User: How does this starting design, a 64-residue minibinder, sit on its target, a DUF1801 domain-containing protein from Alphaproteobacteria?

Target: MLRLRNLVLQTARETKAAGEIEETLRWGQPSYVPVRRGTGTTIRIDRDTSPAGDIALFVSCQSSLVSEWRAIFPEMTFGGNRSVHLRCDAPLPEAELRQMISMALTYHSSKRKRAAR

Starting design: QLDNYSPVQLARFRRKAEKAVRTVRRMAAADGMSPAEELREIGFAIDDAYQDFVADVDAEEENQ

Predicted structure:
């Protein structure tokens, strides 16, 4: 859990387009909320009791993020349209996760740029 | 915050939020979510529907 939290926060600092990110608890889940309106979607992390992994990162099931992630990283384990599942006893796939987190933190602003074209 | 939007804009947000809740309800049934888990996901779905609504309104105002 701690390594995933630190990776989310570090990726947020590296993703200039996302602006400031607030770490907070919402309904008991550690949540990472873009402070600037209309930039990205909230990322949440939690323990995972499923057979798919030990920890999970969640995004809105209304977003296209998981389908986009699955197209780029088909070897990773995704849950429906809302999660990626990870094991605590293995090194995190940090390069892949940095890209996925960055996509989530800029999700709405990227959508606006595509529509404006 | 919400008080600053017109009734037409608020209806758009309501529709986005209602769609988001329906999607969570379908996933909860399919995935066997607990009641607490489902309620948590509904909260996040409404939060994201709001962000999507704000992004749409801001983009429309920039294009005027």
């Amino acid at each position: 859990m701690l390594r995933l939290r630190n990776l989310v926060l570090q990726t947020a600092r590296e993703t200039k387009a996302a602006g400031e990110i607030e770490e907070t608890l919402r309904w008991g889940q550690p949540s990472y909320v873009p402070v600037r309106r209309g930039t990205g979607t909230t990322i949440r992390i939690d323990r995972d009791t499923s057979p798919a992994g030990d920890i999970a990162l969640f995004v809105s099931c209304q977003s296209s993020l998981v389908s986009e992630w699955r197209a780029i990283f088909p070897e990773m384990t995704f849950g429906g349209n809302r999660s990626v599942h990870l094991r605590c006893d293995a090194p995190l796939p940090e390069a892949e996760l940095r890209q996925m987190i960055s996509m989530a933190l800029t999700y709405h602003s990227s959508k606006r740029k595509r529509a404006a074209r | 915050q919400l008080d600053n939007y017109s009734p037409v804009q608020l209806a758009r947000f309501r529709r986005k939020a209602e769609k988001a809740v329906r999607t969570v309800r379908r996933m909860a049934a399919a995935d066997g979510m607990s009641p607490a888990e489902e309620l948590r996901e509904i909260g996040f779905a409404i939060d994201d529907a709001y962000q999507d609504f704000v992004a749409d309104v801001d983009a429309e105002e920039e294009n005027q």

Advisor: All structures and binding effects here are computed and would need experiments to confirm them. The binder's second helix supplies most of the interface. Its F44 lies among target R26, W27, Q29, T42 and R44, while its E37, E41, D47 and D58 form salt bridges with target arginines. The first helix rests against target C61 and Q62.

User: Would F to M at position 44, with Y to F at position 50, likely compromise the binder's hold?

Advisor: Yes, the predicted hold weakens. Both mutations are in the second helix, where F44 fills the central patch and Y50 has no steady partner. The variant cannot be placed reliably, so contacts cannot show which is responsible. The starting design remains the current lead.

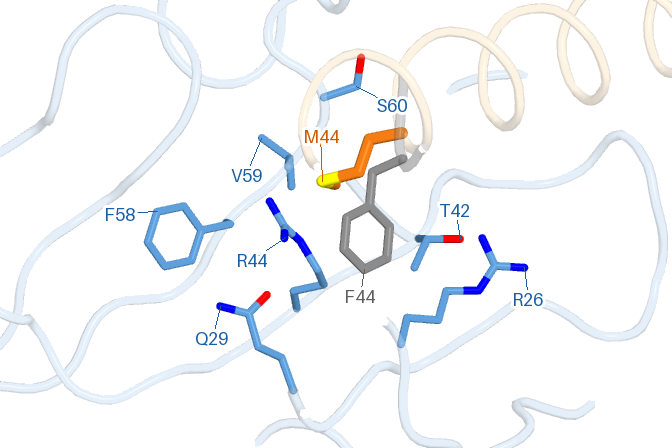
F to M at position 44 near target R26, T42, R44 and F58, with the old side chain gray, the new one orange and target residues blue. Here and below, any dashes link polar atoms that lie close in one sampled model; the description keeps to bonds found in a majority of the models.

User: Would it bind better or worse after T to N at position 23?

Advisor: Neither; predicted binding is similar. Both small polar side chains hydrogen-bond to target Q62 from the first helix, apparently doing the same job. The current lead keeps T23.

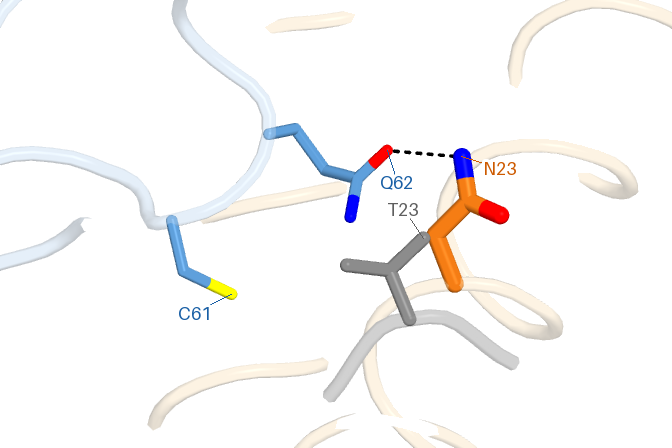
T to N at position 23, beside target C61 and Q62.

User: Is binding gained or reduced with Q to S at position 1 and L to Q at position 39?

Advisor: Gained, by a large predicted margin. Neither old residue has a steady contact, and the new ones only graze the target: terminal S1 at R37, second-helix Q39 at W27. Elsewhere, binder Y50 meets target R37 as binder Y5 lets go, and binder D52 bonds to target R112. The benefit may be indirect, and neither mutation can be credited alone. Both enter the current lead.

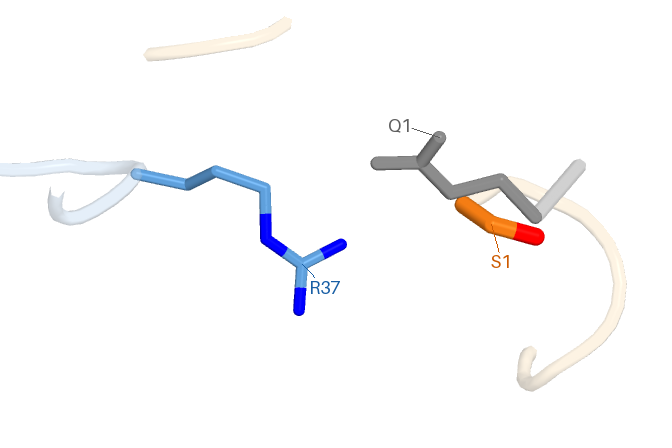
Q to S at position 1, with target R37.

User: If we swap in D to I at position 56 and D to Y at position 58, does it hold on any differently?

Advisor: Yes, it is predicted to lose hold. Late in the second helix, D56 forms a salt bridge with target R112 that isoleucine cannot. Y58 lies against target R37 and R112, where D58 only skims R37, but that seemingly fails to compensate. Neither is kept.

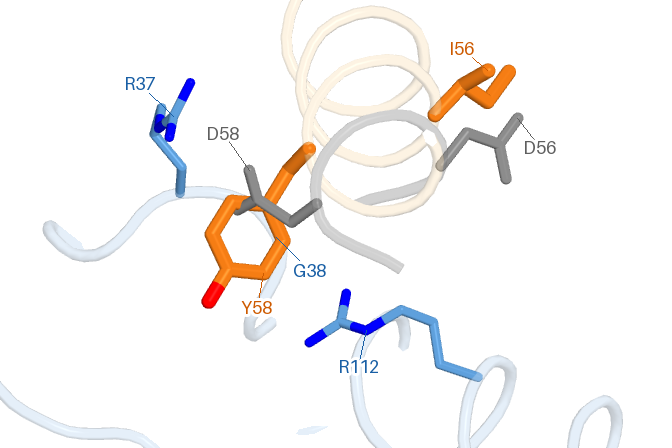
D to I at position 56 and D to Y at position 58, with target R37, G38 and R112.

User: Would A to Q at position 20 be worth keeping for binding?

Advisor: No, predicted binding declines sharply. Either residue touches target Q62 from the first helix, but with glutamine, binder M33 and E41 stop packing against target R82. The longer side chain may shift how the binder sits.

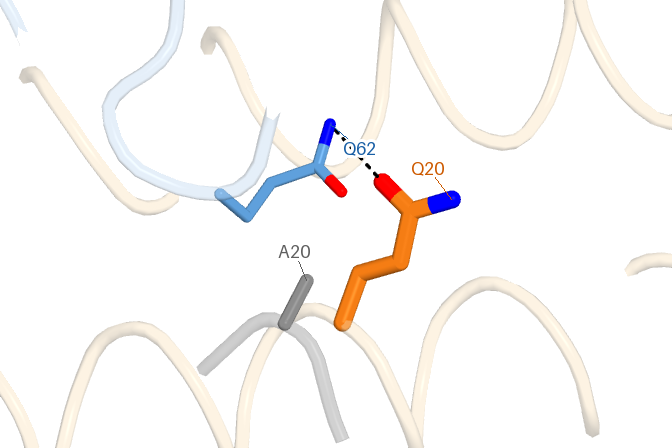
A to Q at position 20, beside target Q62.

User: Would M to N at position 33, with V to I at position 54, likely compromise the hold?

Advisor: Yes, severely in the predictions, so both are dropped. In the binder's connecting loop, M33 lies against target R82, which N33 hardly reaches, and binder E37 loses its salt bridge there. Second-helix I54 retains valine's contacts with target R37 and G38, though binder Y50 leaves R37. Weaker support around R82 is a plausible cause, but this step does not separate the mutations.

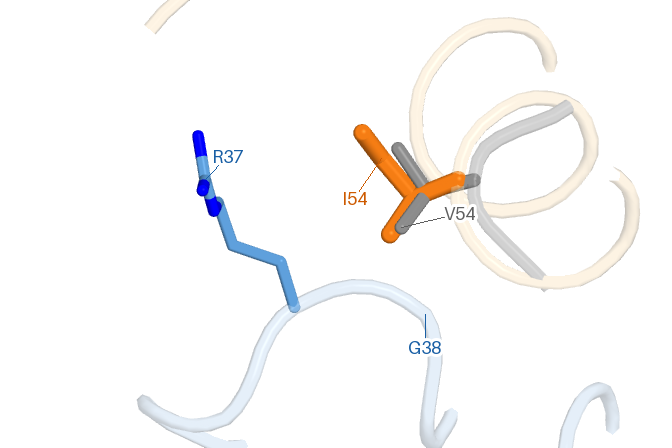
V to I at position 54, with target R37 and G38.

User: Would it bind better or worse after R to F at position 40?

Advisor: Neither; binding is expected to be similar. Both second-helix residues lean on target W27, suggesting a ring can stand in for arginine's long, flat-tipped side chain. The current lead keeps R40.

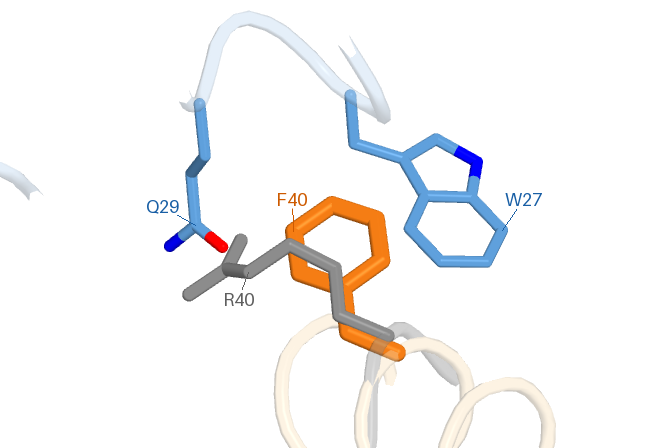
R to F at position 40, near target W27 and Q29.

User: Is binding gained or reduced with E to K at position 37 and F to I at position 44?

Advisor: Greatly reduced, by prediction, and neither is kept. Lysine puts a positive charge where binder E37 pairs with target R82, while isoleucine replaces the central ring with a branched side chain. Either could hurt, but there is no dependable model of the new contacts.

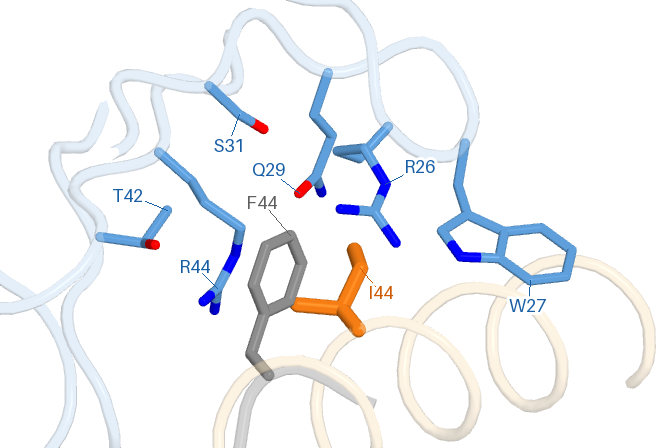
F to I at position 44, among target R26, W27, T42 and R44.

User: If we swap in A to V at position 20, does the hold change?

Advisor: Yes, the modelled hold loosens, so A20 stays. Valine still touches target Q62, but binder T23 loses its hydrogen bond to that residue. As with glutamine, there seems to be little room beyond alanine's methyl group.

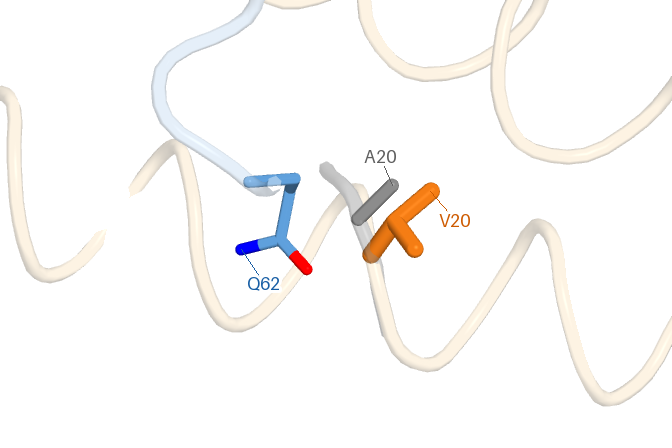
A to V at position 20, beside target Q62.

User: Would Q to M at position 39, with Y to W at position 50, be worth keeping?

Advisor: No, computed binding falls steeply. Binder position 39 only brushes target W27 either way. Binder Y50 lies against target R37 and hydrogen-bonds to it, whereas W50 finds no steady partner. That suggests tyrosine's ring and hydroxyl suit this spot, although M39 may share the blame.

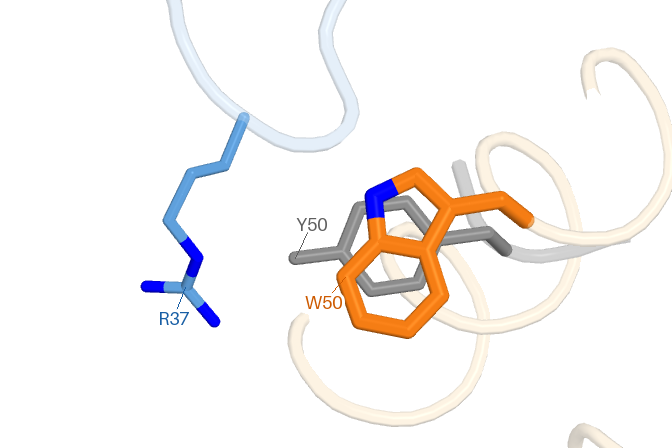
Y to W at position 50, with target R37.

User: Would F to M at position 44, on its own, likely compromise the hold?

Advisor: Unlikely; the hold is predicted to tighten, and M44 joins the current lead. It keeps phenylalanine's contacts with target T42 and R44 and trades target R26 and W27 for F58, V59 and S60. A flexible chain may fit where a rigid ring cannot. The earlier loss with this mutation could therefore reflect the accompanying F50, or the different parent design.

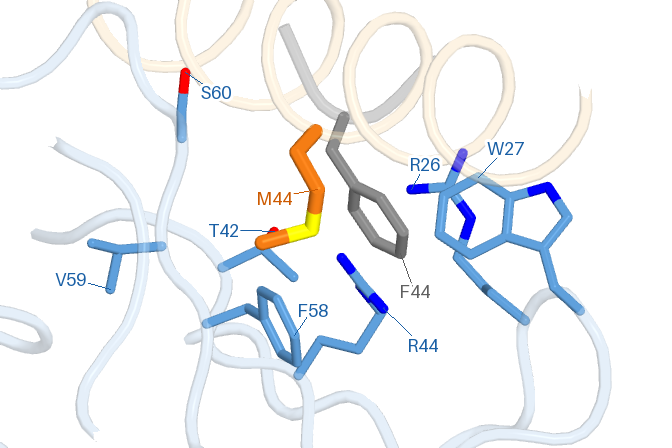
F to M at position 44, among target W27, T42, R44, F58, V59 and S60.

User: Would it bind better or worse after R to N at position 40?

Advisor: Much worse, according to the predictions, so R40 stays. Both residues touch target W27 and R44, and asparagine even removes a positive charge close to that arginine. The contacts do not explain the loss, though phenylalanine's earlier tolerance hints that size matters.

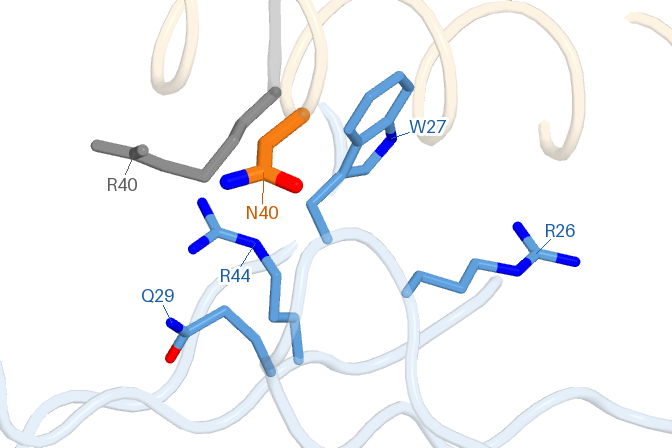
R to N at position 40, near target W27 and R44.

User: Is binding gained or reduced with D to E at position 47 and D to S at position 48?

Advisor: Reduced, with a large predicted drop, and neither is kept. Midway along the second helix, E47 preserves aspartate's links to target R26 and T42. S48 loses aspartate's hydrogen bonds to target T41 and H108 and only skims S60 and Q62. That makes serine the likelier cause, though it is not tried alone.

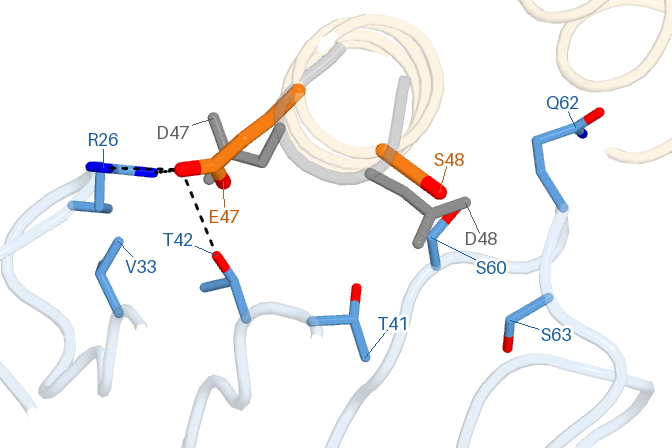
D to E at position 47 and D to S at position 48, with target R26, T41, T42 and S60.

User: If we swap in D to G at position 52, does it hold on any differently?

Advisor: Yes, it is predicted to hold better, and G52 enters the current lead. This second-helix position gives up its bonds to target R112 and most of its contact with target H108. Meanwhile, binder D31 gains a salt bridge to target R82, and binder Q51 and A59 meet target R37 and R112, respectively. Removing the side chain may let the binder settle differently.

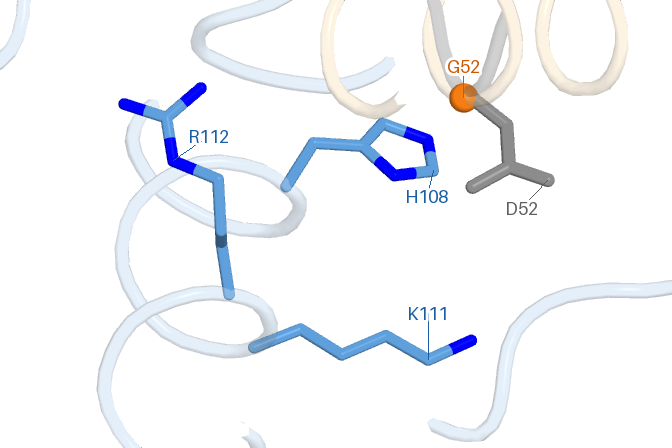
D to G at position 52, near target H108, K111 and R112.

User: Would D to L at position 31 be worth keeping?

Advisor: Not especially; predicted binding barely changes, and D31 stays. At the end of the first helix, leucine forfeits the salt bridge to target R82 and has no steady contact. That bridge may be dispensable because binder E37 and E41 also serve this arginine.

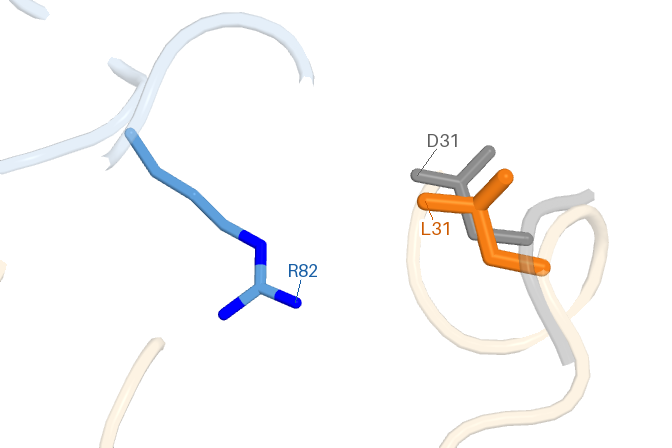
D to L at position 31, with target R82.

User: Would T to N at position 23, with A to S at position 55, likely compromise the hold?

Advisor: Unlikely; the modelled hold tightens, and both join the current lead. N23 restores a hydrogen bond to target Q62 that T23 has by now lost. Second-helix S55 keeps alanine's contact with target G38 and adds a hydrogen bond to target R112. Either may contribute, since N23's earlier neutral result comes from a design in which T23 still makes its bond.

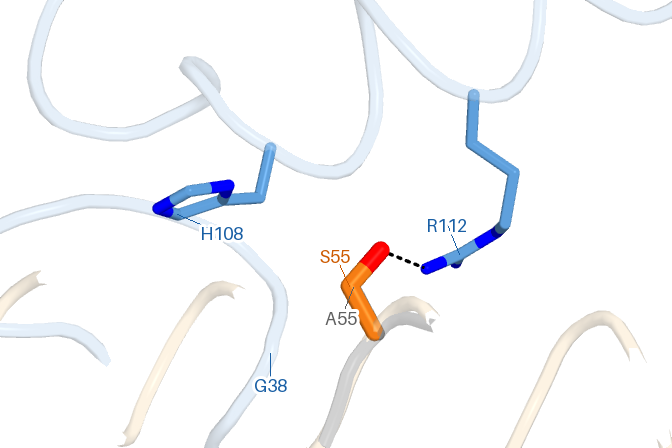
A to S at position 55, with target G38, H108 and R112.

User: Which design comes out best, and what does this target want?

Advisor: The best carries S1, N23, Q39, M44, G52 and S55, and is predicted to bind far better than the start.

Final design: SLDNYSPVQLARFRRKAEKAVRNVRRMAAADGMSPAEEQREIGMAIDDAYQGFVSDVDAEEENQ

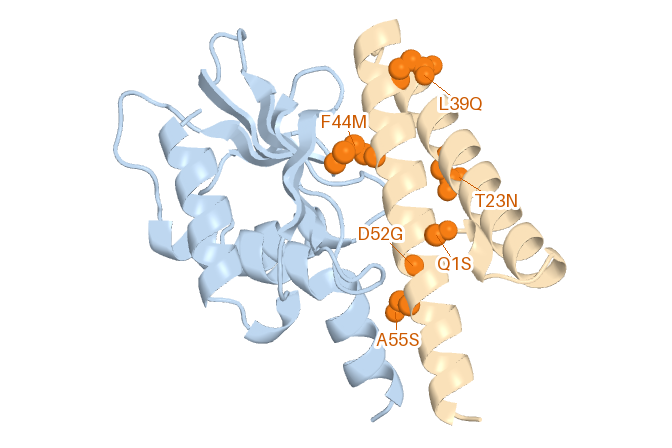
The whole final complex, with the target pale blue, the binder pale orange and side chains that differ from the start as orange spheres.

The predictions favor acidic residues facing this arginine-rich surface: binder E37 and E41 at target R82, E41 also at target R44, and D47 at target R26. Binder D48 supplies hydrogen bonds to target T41 and H108. At the centre, they favor flexible, hydrophobic M44 against target T42, R44, V59 and S60, with a large residue at binder position 40 against target W27.

Around that core, the favored design places M33 against target R82, Y50 and V54 against target R37, and small polar N23 and S55 within hydrogen-bonding reach of target Q62 and R112, respectively. Not every salt bridge helps: glycine outperforms aspartate at binder position 52, and leucine matches it at 31.

The predictions argue most directly against enlarging binder A20 or shortening R40 to asparagine. With less certainty, because these mutations come in pairs, they also discourage N33, K37, I44, S48, F50 or W50, and I56 with Y58 in the binder.